# A nanobody against Prochlorothrix hollandica CheY

Target, chemotaxis protein CheY: MTQTILVVDDQSHIRFLLEKVLEPLRREGVLVVTAVNGFDALKLAEILRPQLIFLDILLPKLDGFEVCRRIKQEQEMTDTYVAFVTAKGEEGDVEEGLAVGGDRYITKPFDPDAILKLALEVLHLSLSPMPEPPF

Starting nanobody, numbered sequentially like the target: EVKLVESGGGLVQPGGSLRLSCAASGSLSSFLLMGWYRQTPGKQRDLVADIISNGETYYGDSVKGRFTISRDNTKNTVYLQMNSLKPEDTAVYYCYGMMVRGPAYWGQGTQVTVSS

Here is the predicted structure of the unmutated complex.
């Protein structure tokens, strides 16, 4: 069974960065798919039923809070982990993210290692340790 | 350890220009993304500009058209050319960078003050 990560952000440099950070998972057979707005994110979530979504809140057409609410509450995707990745970092924003069913809240700029670690944990995968340098 | 060192900050009159530099002590080619955030007291950090490894750039709305980010891989340096400076550009400017692995890297910050 192919596991899928959906990356949702309207900023091309963020999508580029996240795809690069997640590239080791593609070598493990994970499908990494991107969307640039909230409506496309919902369509892809329904079709692909991803295990993990990295979701910006500030999206055109349909914001990330509403995307998460529809995924979690209307589409009943109980196996989909939603991690917000966003510039909105105030306490009220985090509380709203949890209220709509978000599973994690990450503010930009993010830590690349934390993104990869979360993805491995959610997908129940591990990578080979990096080789130690020659002595 | 990789270190990022900013330079070029200072005091400038409104309408003036400054050029910030950020030198990496390691290999610049290892960074997927480099750029600047800025912070004024009591506010969250704002993205100013960044440049990714393929050369694409992104600018915050408040600086678009006035600031230019560039990268010189041979000197392990990223530059921020700031033109038409305004008092609201007054802030501490932090260089940052991200690699495929490891933490995000930050400089210590350099003060830019735009005042008559």
């Amino acid at each position: 069974m192919t596991q899928t990560i959906l990356v949702v952000d309207d900023q091309s440099h963020i999508r580029f960065l996240l795809e690069k950070v997640l590239e080791p998972l593609r070598r493990e057979g994970v499908l990494v798919v991107t969307a640039v707005n909230g409506f496309d994110a919902l369509k892809l979530a329904e079709i692909l039923r991803p295990q993990l979504i990295f979701l910006d809140i500030l999206l055109p057409k349909l914001d990330g809070f509403e995307v998460c609410r529809r995924i979690k509450q209307e589409q009943e995707m109980t196996d989909t982990y939603v991690a917000f990745v966003t510039a909105k970092g105030e306490e009220g924003d985090v509380e709203e993210g949890l209220a709509v069913g978000g599973d994690r809240y990450i503010t930009k700029p993010f830590d690349p290692d934390a993104i990869l670690k979360l993805a491995l944990e959610v997908l129940h995968l591990s990578l080979s340790p990096m080789p130690e340098p020659p002595f | 350890e990789v270190k990022l060192v900013e330079s070029g900050g200072g005091l400038v009159q409104p309408g003036g220009s400054l050029r910030l530099s950020c030198a990496a002590s390691g290999s610049l080619s290892s960074f997927l993304l480099m750029g600047w955030y800025r912070q004024t007291p009591g506010k969250q950090r704002d993205l100013v500009a960044d440049i990714i490894s393929n050369g694409e750039t992104y600018y915050g709305d408040s600086v678009k058209g006035r600031f230019t980010i560039s990268r010189d891989n041979t000197k392990n340096t990223v530059y921020l050319q700031m033109n038409s400076l305004k008092p609201e550009d007054t802030a501490v400017y932090y260089c940052y960078g991200m690699m495929v692995r490891g933490p995000a890297y930050w400089g210590q910050g350099t003060q830019v003050t735009v005042s008559s």

All structures are computed, and every statement about binding is a prediction drawn from them rather than a measurement.

## CDR3 and the target's Pro109–Leu116 stretch

The M99K mutant should bind less tightly than the starting design. The binder's Met99 only grazes the target's Pro112, and lysine leaves the complex without a reliable pose. So slight a contact does not explain the loss.

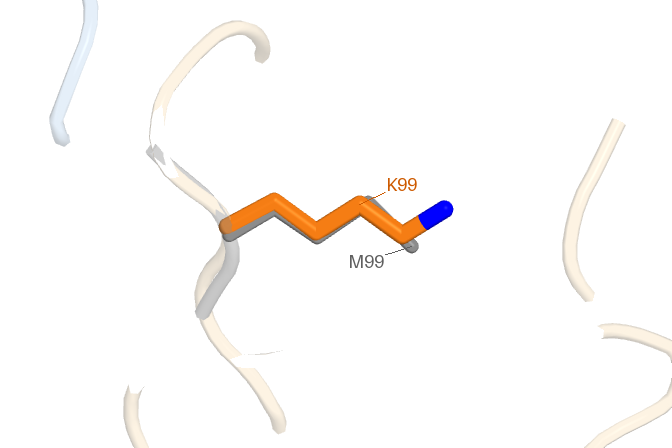
M99K on the earlier pose, with no target residue near enough to draw; close-ups show old side chains gray, new ones orange and target residues blue. The close-ups each come from a single predicted structure, whose polar contacts are dashed; the text follows the consensus of the predictions, so the two can differ.

With M98V and R101L together, modelled binding drops. The binder's Met98 packs against the target's Leu17, Pro109, Phe110 and Pro112, while Arg101 brushes Asp113 and Leu116. The mutant has no dependable placement. Valine may be too short for this hydrophobic patch, but the pair does not separate the edits.

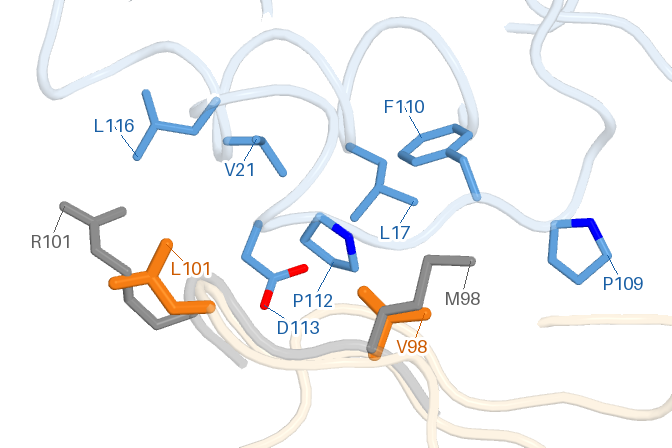
M98V and R101L with target Leu17, Pro109, Phe110, Pro112, Asp113 and Leu116.

For Y96T, predicted binding deteriorates. The binder's Tyr96 lightly touches the target's Pro109, and the threonine mutant cannot be placed with certainty. The ring may help support CDR3, although the contacts do not establish this.

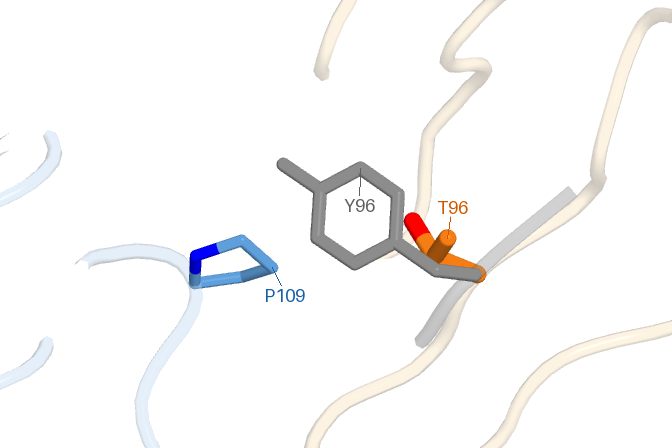
Y96T with target Pro109.

With R101L alone, the computed interaction is weakened, and the pose is uncertain. Leucine removes a positive charge beside the target's Asp113, a plausible cost. This edit could account for the earlier pair's decline, leaving the effect of M98V unknown.

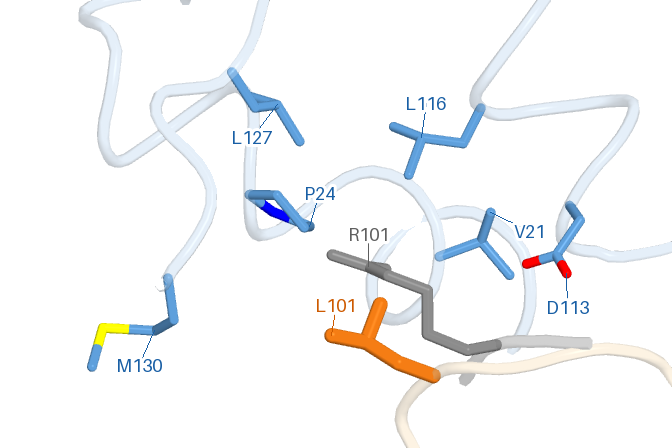
R101L with nearby target residues, including Asp113 and Leu116.

## Around the target's Ser12–Val21 helix

Put simply, L33G is predicted to make the binder stick more tightly. In CDR1, Leu33 packs against the target's Leu17, which glycine hardly reaches. The binder also loses Leu32's packing on Leu17 and Asp50's hydrogen bond to His13. These losses do not explain the gain, though removing bulk may let the surfaces settle differently. L33G is carried into the current lead.

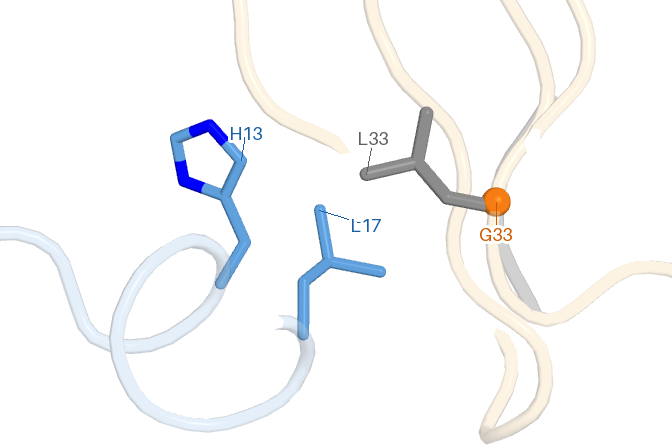
L33G with target His13 and Leu17.

The V100A form is expected to grip about as tightly as the current lead. In CDR3, Val100 skims the target's Lys20, Val21 and Pro112, and alanine keeps the latter two faint contacts. The extra methyl groups appear to contribute little. The edit is not adopted here.

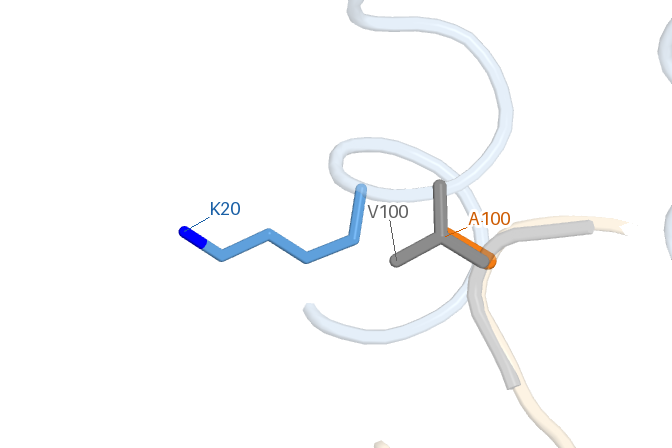
V100A with target Lys20.

The D50E mutant should bind more tightly than the current lead. In CDR2, Asp50 rests against the target's His13, whereas glutamate hydrogen-bonds to it. The extra methylene probably brings the carboxylate within reach in this setting. D50E joins L33G in the current lead.

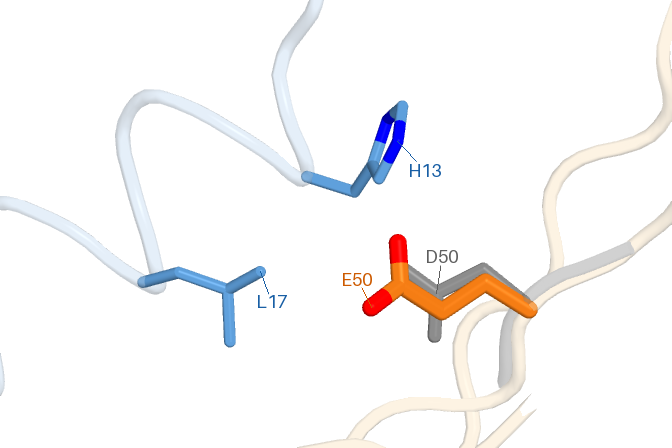
D50E with target His13 and Leu17.

With E56W, modelled binding drops sharply. Glu56 in CDR2 hydrogen-bonds to the target's Ser12, and the tryptophan mutant finds no convincing pose. A bulky indole cannot accept that bond as a carboxylate does, and it may also crowd the site.

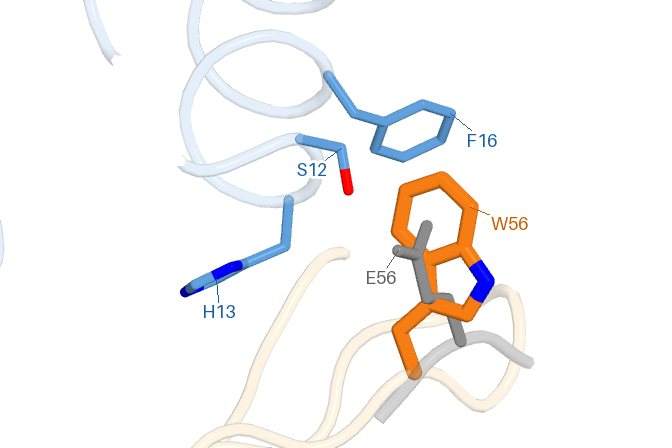
E56W with target Ser12, His13 and Phe16.

For L32I with M98G, predicted binding deteriorates greatly. In the current lead, Leu32 lies against the target's Leu17 and Lys20, and Met98 against Leu17, Phe110 and Pro112. No trustworthy pose remains. Glycine would leave the hydrophobic patch uncovered and isoleucine changes the branching beside the helix, so either could contribute.

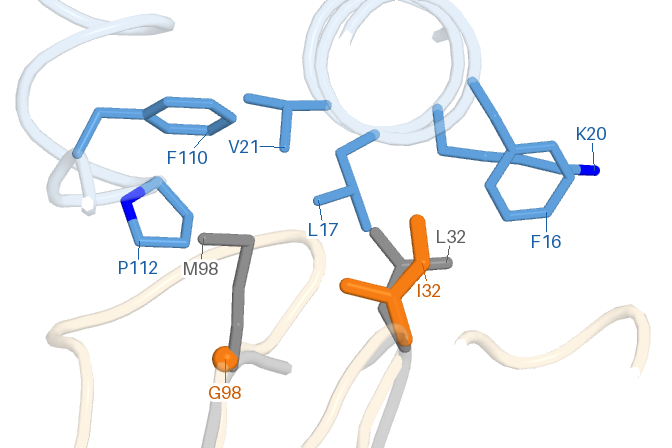
L32I and M98G on the earlier pose, with target Leu17, Lys20, Phe110 and Pro112.

With L32R and S53P, the computed interaction is much weakened, and the binder's placement is unresolved. Arginine would put a positive charge near the target's Lys20 in place of leucine's packing. Ser53 scarcely meets the target's Phe16, but proline could distort CDR2. Neither effect is isolated.

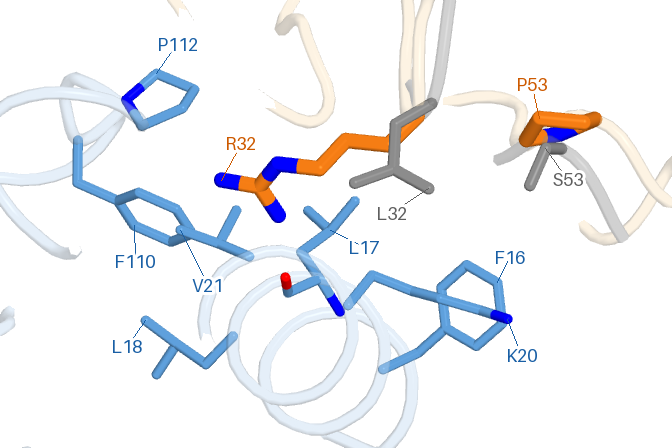
L32R and S53P on the earlier pose, with target Phe16, Leu17 and Lys20.

Together, L32F and R101D are predicted to make the binder stick far less tightly, with no secure pose. In the current lead, Arg101 forms a salt bridge with the target's Asp113 and packs against Leu116, so aspartate would turn attraction into repulsion. Phenylalanine may also be too large for Leu32's place beside the target's Leu17 and Lys20.

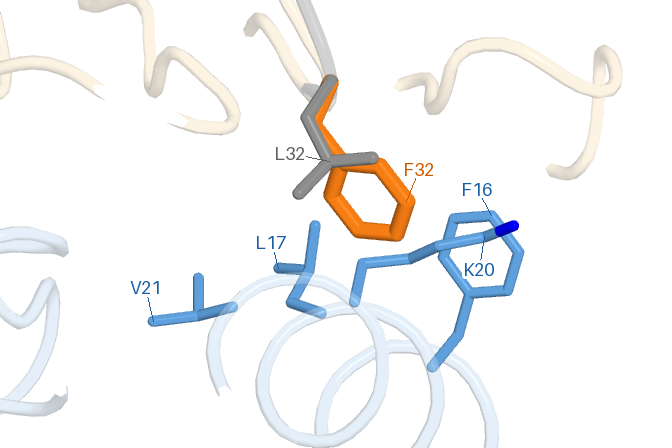
L32F on the earlier pose, with target Phe16, Leu17, Lys20 and Val21.

The I52Y form is expected to grip far less tightly than the current lead. Ile52 in CDR2 nestles against the target's His13, Phe16 and Leu17, while the tyrosine mutant cannot be docked reliably. A long ring with a polar tip probably fits poorly where a compact aliphatic side chain sits.

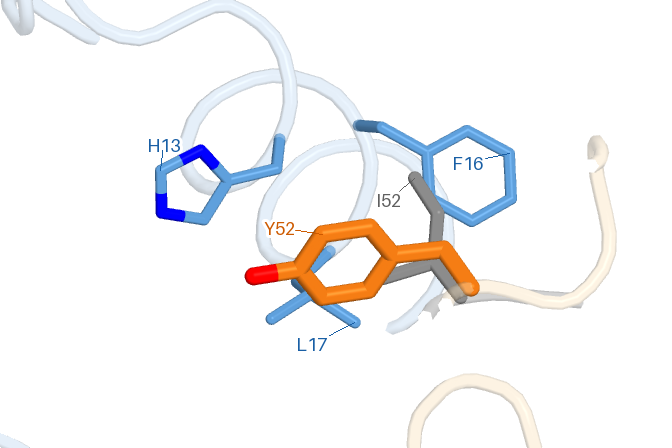
I52Y with target His13, Phe16 and Leu17.

## CDR3 and CDR2 near the target's Pro112 and His13

The A104V mutant should bind more tightly than the current lead. In CDR3, Ala104 only brushes the target's Phe110, Asp111 and Pro112. Valine packs against Pro109 and Asp111 and makes a backbone-mediated hydrogen bond with Asp111. Framework Tyr37 also gains a hydrogen bond to the target's Lys108 backbone. The added bulk seems to seat the binder more closely on this loop. A104V joins L33G and D50E.

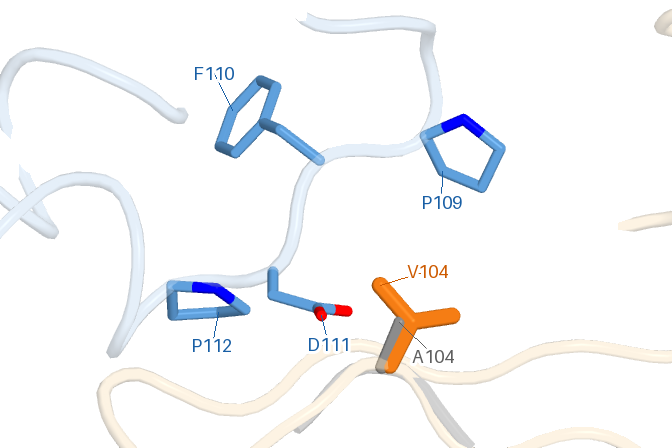
A104V with target Pro109, Phe110, Asp111 and Pro112.

When M99K is tried on this lead, modelled binding holds roughly steady. Lysine grazes the target's Pro112 as methionine does, although the binder's Tyr37 and Glu56 lose their hydrogen bonds to Lys108 and Ser12. The earlier penalty evidently depends on the surrounding design. The edit is not kept.

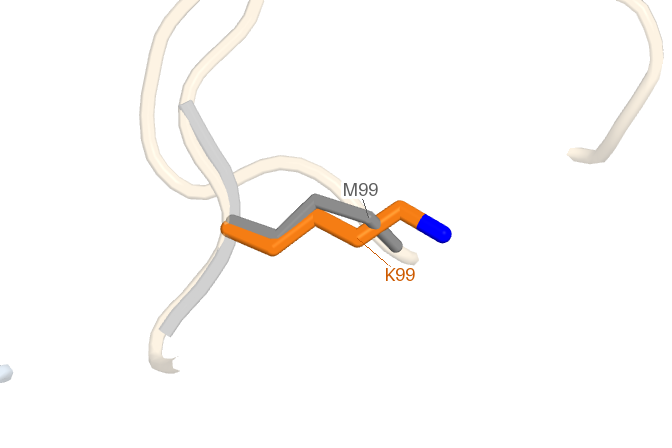
M99K, with no target residue near enough to draw.

For E50D with V100A, predicted binding improves. Restoring Asp50 trades a hydrogen bond and packing with the target's His13 for a faint touch, and Ala100 remains marginal near Val21 and Pro112. The binder also loses Leu32's packing on Leu17, Tyr96's packing on Pro109 and Tyr37's bond to Lys108. The contacts do not explain the gain, and neither edit can be credited alone. Both are kept.

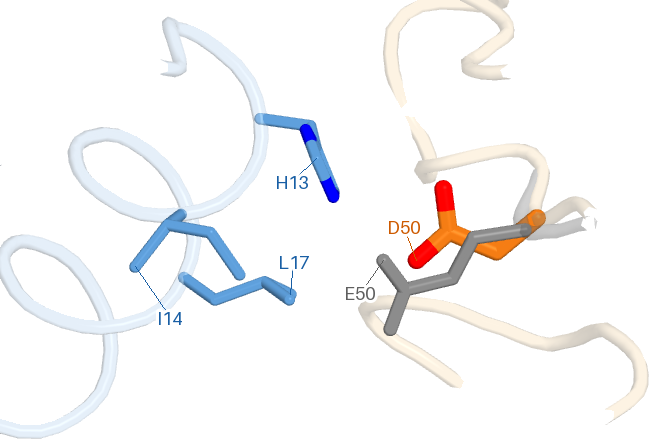
E50D with target His13, Ile14 and Leu17.

## The resulting interface

This last mutant is the best overall, with a confidently modelled interface and far stronger predicted binding than the start. It carries L33G, V100A and A104V, with position 50 back to aspartate.

Final nanobody: EVKLVESGGGLVQPGGSLRLSCAASGSLSSFLGMGWYRQTPGKQRDLVADIISNGETYYGDSVKGRFTISRDNTKNTVYLQMNSLKPEDTAVYYCYGMMARGPVYWGQGTQVTVSS

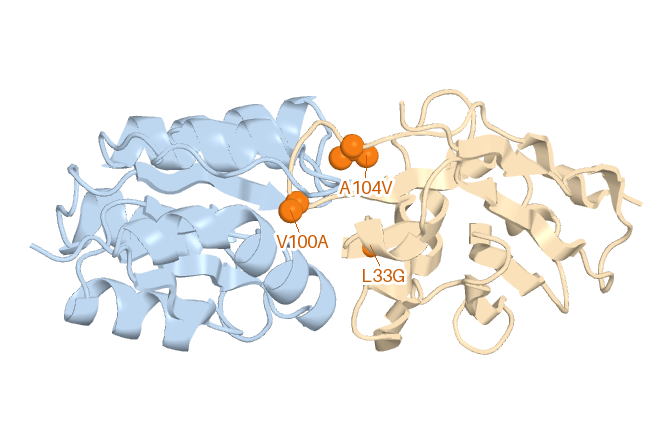
The final complex, with the target pale blue, the binder pale orange and side chains that differ from the start as orange spheres.

The predictions favor hydrophobic side chains of moderate size: Ile52 against the target's His13, Phe16 and Leu17, and Val104 against Pro109. Met98, covering the target's Leu17, Phe110 and Pro112, and Leu32, beside Lys20, also seem worth keeping, though both are changed only in paired edits. Framework Tyr37 and Trp106 add untested aromatic packing on Pro109.

Among polar contacts, the models favor a positive charge at binder position 101 for the target's Asp113 and a hydrogen-bond acceptor at 56 for Ser12. Further bonds, also untested, link the binder's Gly102 backbone to Asp113, Tyr58 to Gln11, and Gln44 to the Ala87 and Gly89 backbone.

In the binder, the predictions favor glycine over leucine at 33 and tolerate alanine at 100, while the choice between aspartate and glutamate at 50 appears to depend on context. They argue against large aromatics at 52 or 56, threonine at 96, and removing the positive charge at 101.